Engineer: The target is a DUF6415 family natural product biosynthesis protein from Streptomyces, possibly just one domain of it: MTVHTVLGDRAAYPRYEEVEELVLCLRGHIMLLIPEVETLACAQPKDDLCRTLALAGIAEARRKLRGDTGTGLASAVLHAQQLARACQALLLHHKRLTA

The starting design is a 94-residue minibinder: ESSRERARRLYRRLLEEHGLSEEELYEEAGEDEGEEGRERAFRHVMFTLARASPDISSKELALLQAYLALPTGVSESAYAEVSLEVEEYVRRRR

Predicted structure:
Amino acid sequence: MTVHTVLGDRAAYPRYEEVEELVLCLRGHIMLLIPEVETLACAQPKDDLCRTLALAGIAEARRKLRGDTGTGLASAVLHAQQLARACQALLLHHKRLTA
Amino acid sequence: ESSRERARRLYRRLLEEHGLSEEELYEEAGEDEGEEGRERAFRHVMFTLARASPDISSKELALLQAYLALPTGVSESAYAEVSLEVEEYVRRRR
């Protein structure tokens, strides 16, 4: 889900406080997903393709979590988008590791 | 047999069955450099293979995408975005 989708039916940009709440929510989801995906990945053989890609995705998600919102609305929206993409990637890795 | 060997066998089978040349496939993807170019190449290759393989299963598609992501050098976000786009395409055509 993108920040734009959350706003729905208007062309107005979100308020900073709304983006901050979204960032916190995304960070929470990512933090919960990382250990779950890591456990699933490490249950696979060391040469498994899906394991390799999932561990790389976890590393990227951790890097994104170390970033900050920055100052201003545009910076906050960009950070939220980066976190959303990281969450999406972790969900894909989870799906592929459980299939 | 490893997932890499299964993926390689699937990839070669799809190329052979559909008369696809790996050389032509990547030539059509273009010569763009950088992350955008690698993403475009990965997207092109994956959609071409998906269009050619109407009966590809979800597991086969995932395996193929994982196998081809490494040599194309796509970023993590590009891998995920393209993978989801191709999965949606395959789902909708059924």

How does it sit?

Analyst: All structures and outcomes here are computed predictions, and real binding may differ. Binder helices 1 and 4 meet the target around Leu49, with helix 4 also reaching target Leu53 and Arg96. Binder helix 5 lies along the helical target surface that carries Ala89, Leu92 and His93.

Engineer: The first step is Ala7Ile, in binder helix 1, where the alanine only grazes target Leu49. What happens?

Analyst: Predicted affinity is lower. The isoleucine finds no lasting contact and the binder sits differently, so the added bulk may disturb how helix 1 settles.

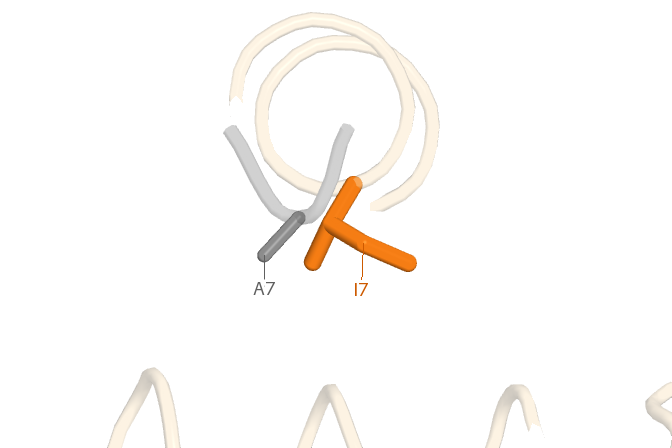
Ala7Ile, with the old binder overlaid on the new pose, shows the old side chain in gray and the new in orange, with no target residue (blue in these close-ups) near enough to draw. Dashes in these pictures mark polar contacts in a single prediction; only those that persist from model to model count as bonds in the text.

Engineer: What about Glu81Leu in helix 5? The glutamate brushes target Arg85 and Gln88.

Analyst: Predicted binding is unchanged. Leucine makes no steady contact, and the glutamate apparently contributes little in this design, so it stays.

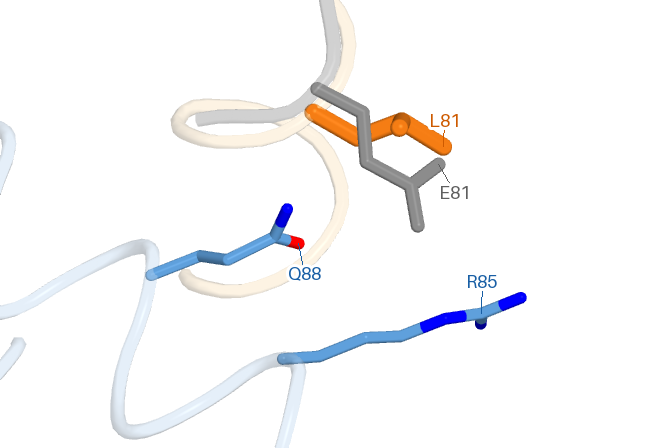
Glu81Leu is shown with target Arg85 and Gln88.

Engineer: Ser3, in helix 1, hydrogen-bonds to target Asp48 and the backbone of target Leu49. How does Ser3Gln fare?

Analyst: It is predicted to bind more tightly and becomes the current lead. Glutamine gives up Asp48 but keeps the backbone bond and also packs against Leu49. Its longer side chain probably lets it do both jobs. Elsewhere, binder Leu84 gains contact with target Leu92.

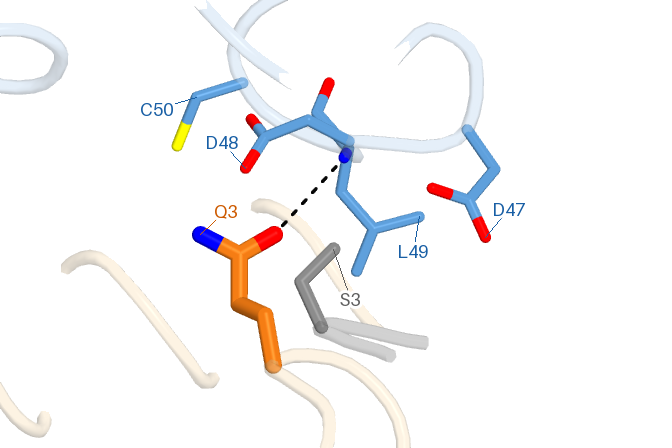
Ser3Gln is shown with target Asp47, Asp48, Leu49 and Cys50.

Engineer: And Ala62Ile, in helix 4, where the alanine rests against target Arg96?

Analyst: That is expected to hurt. Isoleucine still touches Arg96, but binder Ser83 loses its hydrogen bond to that arginine. A large greasy group may sit poorly beside this charged residue.

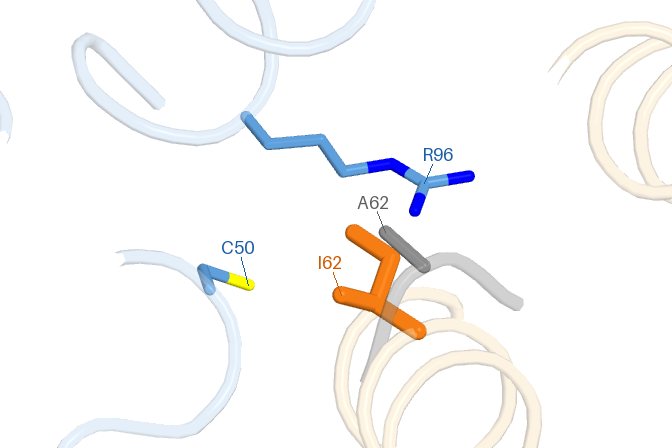
Ala62Ile is shown with target Cys50 and Arg96.

Engineer: Ala80, in helix 5, packs against target Ala89. What does Ala80Met do?

Analyst: Predicted affinity is much lower, and no reliable pose emerges. Two facing alanines let helices approach closely, so methionine probably has no room.

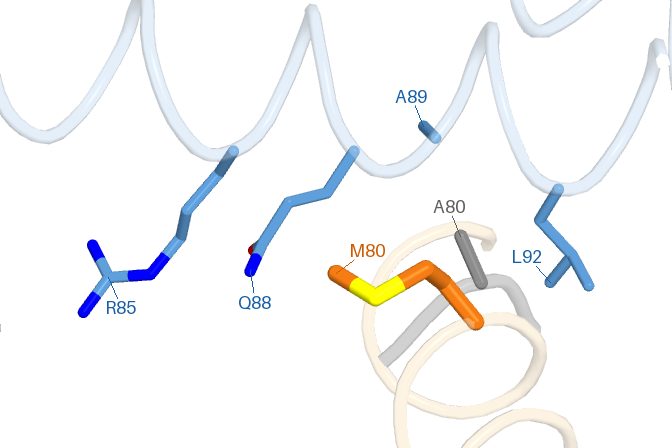
Ala80Met is shown with target Arg85, Gln88, Ala89 and Leu92.

Engineer: Further along, Glu87 forms salt bridges with target Lys95 and Arg96. What about Glu87Ala?

Analyst: Predicted binding is sharply reduced, and the binder's placement becomes uncertain. Alanine cannot pair with either positive charge, which suggests that the acid is an anchor.

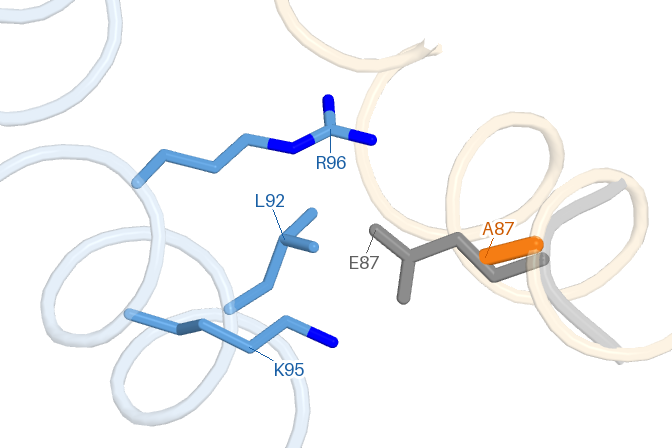
Glu87Ala, overlaid on the earlier pose, is shown with target Leu92, Lys95 and Arg96.

Engineer: Gln3 bonds to the backbone of target Leu49 and packs against that residue. How does Gln3Ile compare?

Analyst: It is predicted to bind far more weakly, with no dependable pose. Isoleucine's side chain cannot hydrogen-bond, so hydrophobic character alone seems insufficient here.

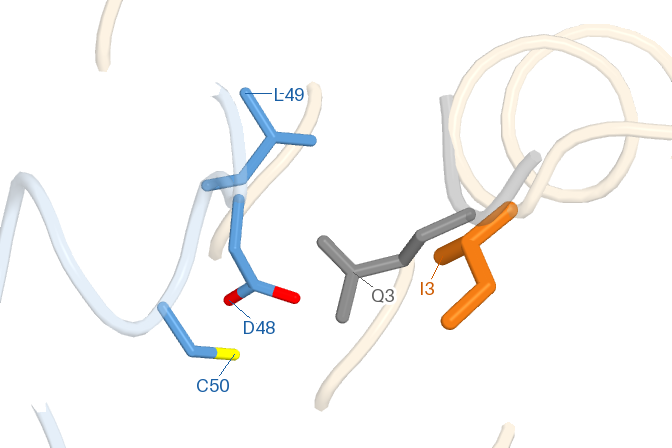
Gln3Ile, overlaid on the earlier pose, is shown with target Asp48, Leu49 and Cys50.

Engineer: And Gln3His, replacing the same glutamine?

Analyst: Predicted affinity is lower than for the current lead. Histidine packs against target Asp48 and Leu49 but misses the backbone bond. Serine and glutamine both make that bond, so the ring's geometry is the likely problem. Gln3 stays.

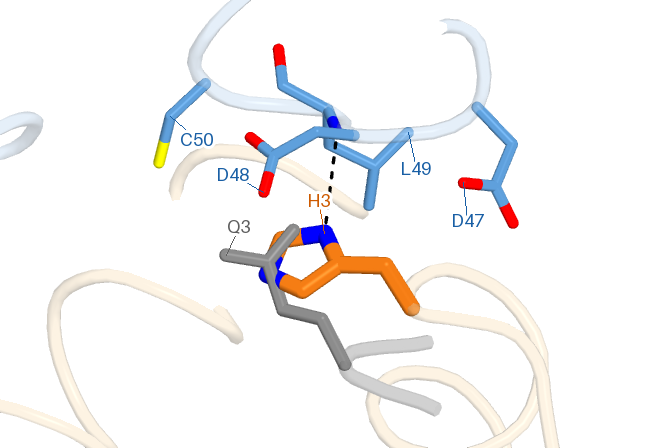
Gln3His is shown with target Asp47, Asp48, Leu49 and Cys50.

Engineer: In helix 5, Glu76 lies against target Ala56 and Gly57 and hydrogen-bonds to target His93. What comes of Glu76Ser?

Analyst: Predicted binding is greatly improved, and this becomes the current lead. Serine keeps the His93 bond, while the backbones of binder Ser76 and Ser77 now bond to target Glu60. Removing a negative charge near Glu60, and shortening the side chain, plausibly lets the helix end dock there. The gain comes despite binder Glu87 losing its bridge to target Lys95, and binder Ser83 its bond to target Arg96.

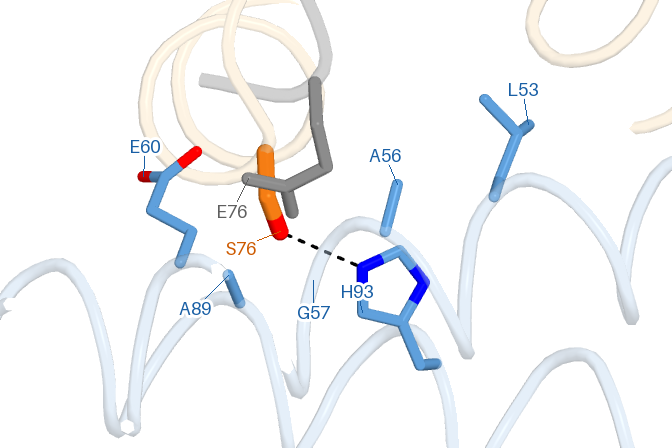
Glu76Ser is shown with target Ala56, Gly57, Glu60 and His93.

Engineer: With Ser76 bonded to target Glu60 and His93, what does Ser76Leu do?

Analyst: It is expected to hurt badly, and no trustworthy pose is found. Leucine adds bulk and offers His93 no side-chain hydrogen bond, either of which could be responsible.

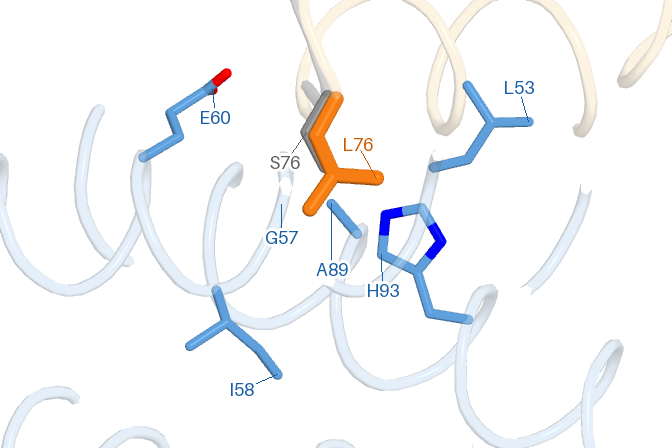
Ser76Leu, overlaid on the earlier pose, is shown with target Gly57, Glu60 and His93.

Engineer: Its neighbor Ser77 bonds to target Glu60 and Lys64 and touches target Arg85. What about Ser77Thr?

Analyst: Predicted affinity is about the same. Threonine keeps the Glu60 bonds and the Arg85 contact but loses Lys64, suggesting that the Lys64 bond is dispensable. The current lead keeps serine.

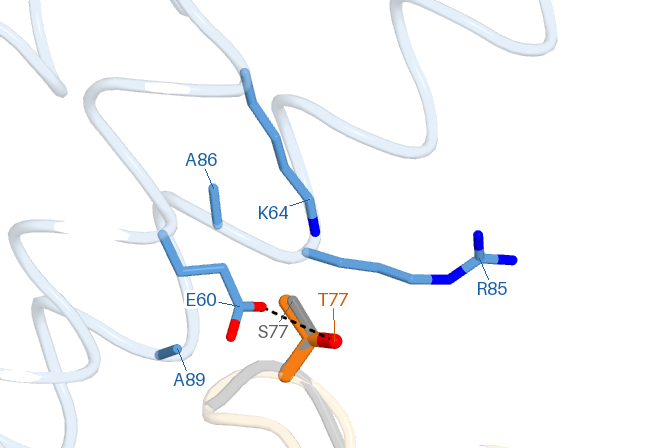
Ser77Thr is shown with target Glu60, Lys64 and Arg85.

Engineer: Back at Ala62, against target Arg96, how does Ala62Thr fare?

Analyst: Predicted binding is essentially unchanged, so alanine stays. Threonine retains the contact, though binder Arg4 loses a bond to the backbone of target Asp47. Being smaller and more polar than isoleucine may make threonine tolerable, but the two are judged in different leads.

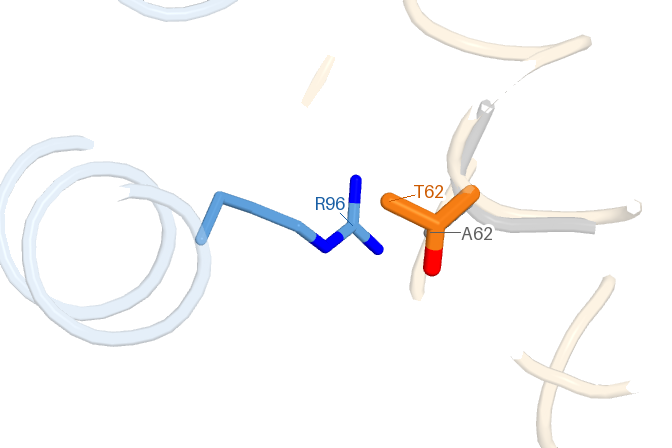
Ala62Thr is shown with target Arg96.

Engineer: Arg12, in helix 1, has no steady contact with the target. What does Arg12Asp do?

Analyst: Predicted affinity holds level, and the substitution is not kept. Aspartate makes no contact either, so the charge reversal is probably too remote to matter.

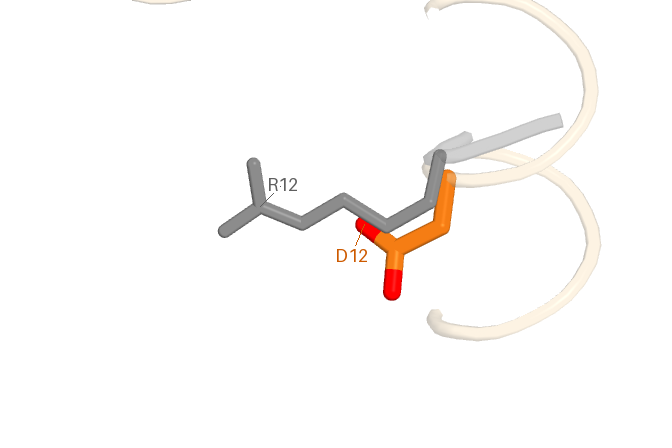
Arg12Asp is shown with no target residue near enough to draw.

Engineer: And Met46Ile, in helix 3, where the methionine also lacks a steady target contact?

Analyst: Predicted binding is unchanged, and methionine stays. One hydrophobic residue replaces another, and neither engages the target.

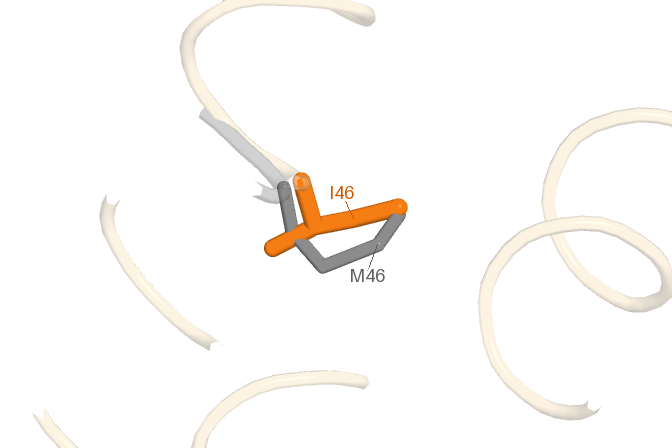
Met46Ile is shown with no target residue within drawing range.

Engineer: What about Ser76Tyr, replacing the serine that bonds to target Glu60 and His93?

Analyst: It is predicted to bind more weakly. Tyrosine bonds to His93 and packs against target Ala56, Gly57 and Glu60, but its backbone bond to Glu60 is gone. Keeping the His93 bond may explain why it suffers less than leucine, while its bulk probably prevents serine's close fit.

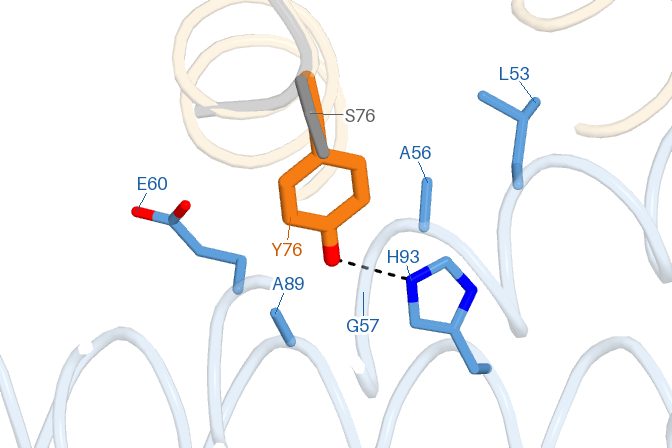
Ser76Tyr, with the old binder overlaid on the new pose, is shown with target Ala56, Gly57, Glu60 and His93.

Engineer: Gln65, in helix 4, hydrogen-bonds to target Arg96. What happens with Gln65Asn?

Analyst: Predicted affinity is far lower. Asparagine has the same amide but is one carbon shorter, and apparently cannot reach. Binder Gln3 also lets go of target Leu49, and binder Arg4 of target Asp47, so the effect spreads to helix 1.

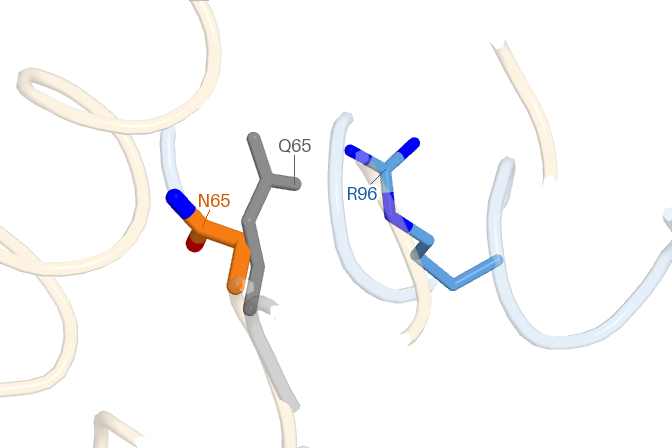
Gln65Asn is shown with target Arg96.

Engineer: Next door, Ala66 packs against target Leu49. How about Ala66Ile?

Analyst: Predicted binding is strongly reduced. Isoleucine touches more of the target, adding Cys50, Leu53 and Arg96, yet binder Gln3 and Arg4 lose their bonds to the target backbone. It likely acts as a wedge.

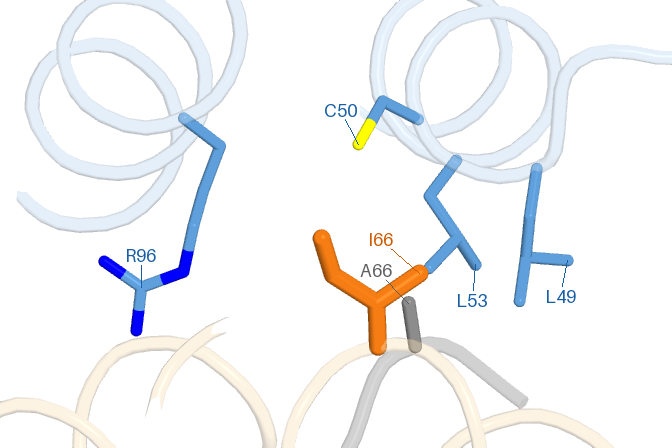
Ala66Ile is shown with target Leu49, Cys50, Leu53 and Arg96.

Engineer: And Ala66Phe, replacing that same alanine against target Leu49?

Analyst: It too is predicted to bind much more weakly. The ring reaches the same residues as isoleucine, while binder Arg4, Tyr67 and Leu70 lose contacts with target Asp47, Leu49 and Thr52, respectively. Both results suggest that this spot is already filled by alanine.

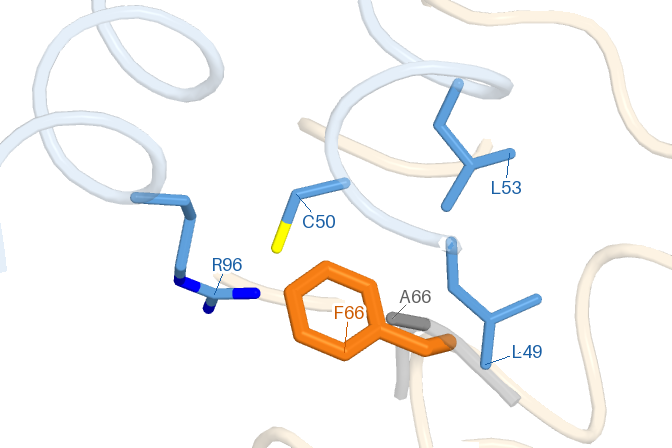
Ala66Phe is shown with target Leu49, Cys50, Leu53 and Arg96.

Engineer: Which design comes out best overall?

Analyst: Ser3Gln+Glu76Ser, which has a confidently modelled interface and is predicted to bind far more tightly than the start. Its sequence is: ESQRERARRLYRRLLEEHGLSEEELYEEAGEDEGEEGRERAFRHVMFTLARASPDISSKELALLQAYLALPTGVSSSAYAEVSLEVEEYVRRRR

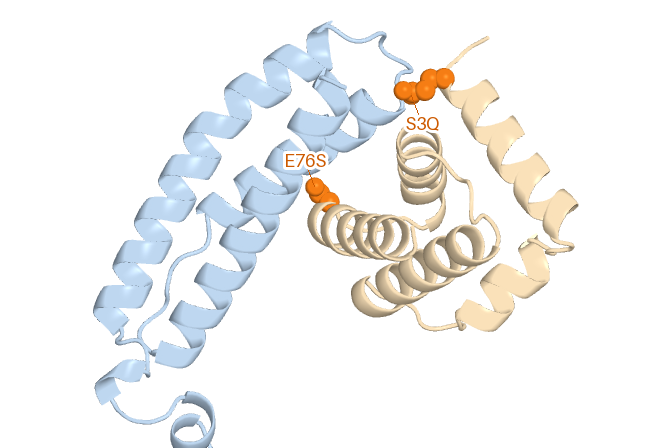
The final complex shows the target in pale blue and the binder in pale orange, with the Ser3Gln and Glu76Ser side chains as orange spheres.

Engineer: So what does this target want from a binder?

Analyst: The predictions favor polar anchors around closely fitted small residues. Binder position 3 suits glutamine, which both packs against target Leu49 and bonds to its backbone. Position 76 suits a small, uncharged hydrogen bonder such as serine, meeting target His93 and Glu60, with serine or threonine at 77. Target Arg96 is best met by glutamine's reach at 65 and an acid at 87.

Binder Tyr67, Leu70 and Tyr79 supply hydrophobic packing on target Leu49, Leu53 and Leu92, although no substitution tests them. The predictions favor keeping alanine at 66 and 80, and avoiding large hydrophobic residues there or at 3, 7, 62 and 76. Added contacts are not expected to help when they displace the surrounding anchors.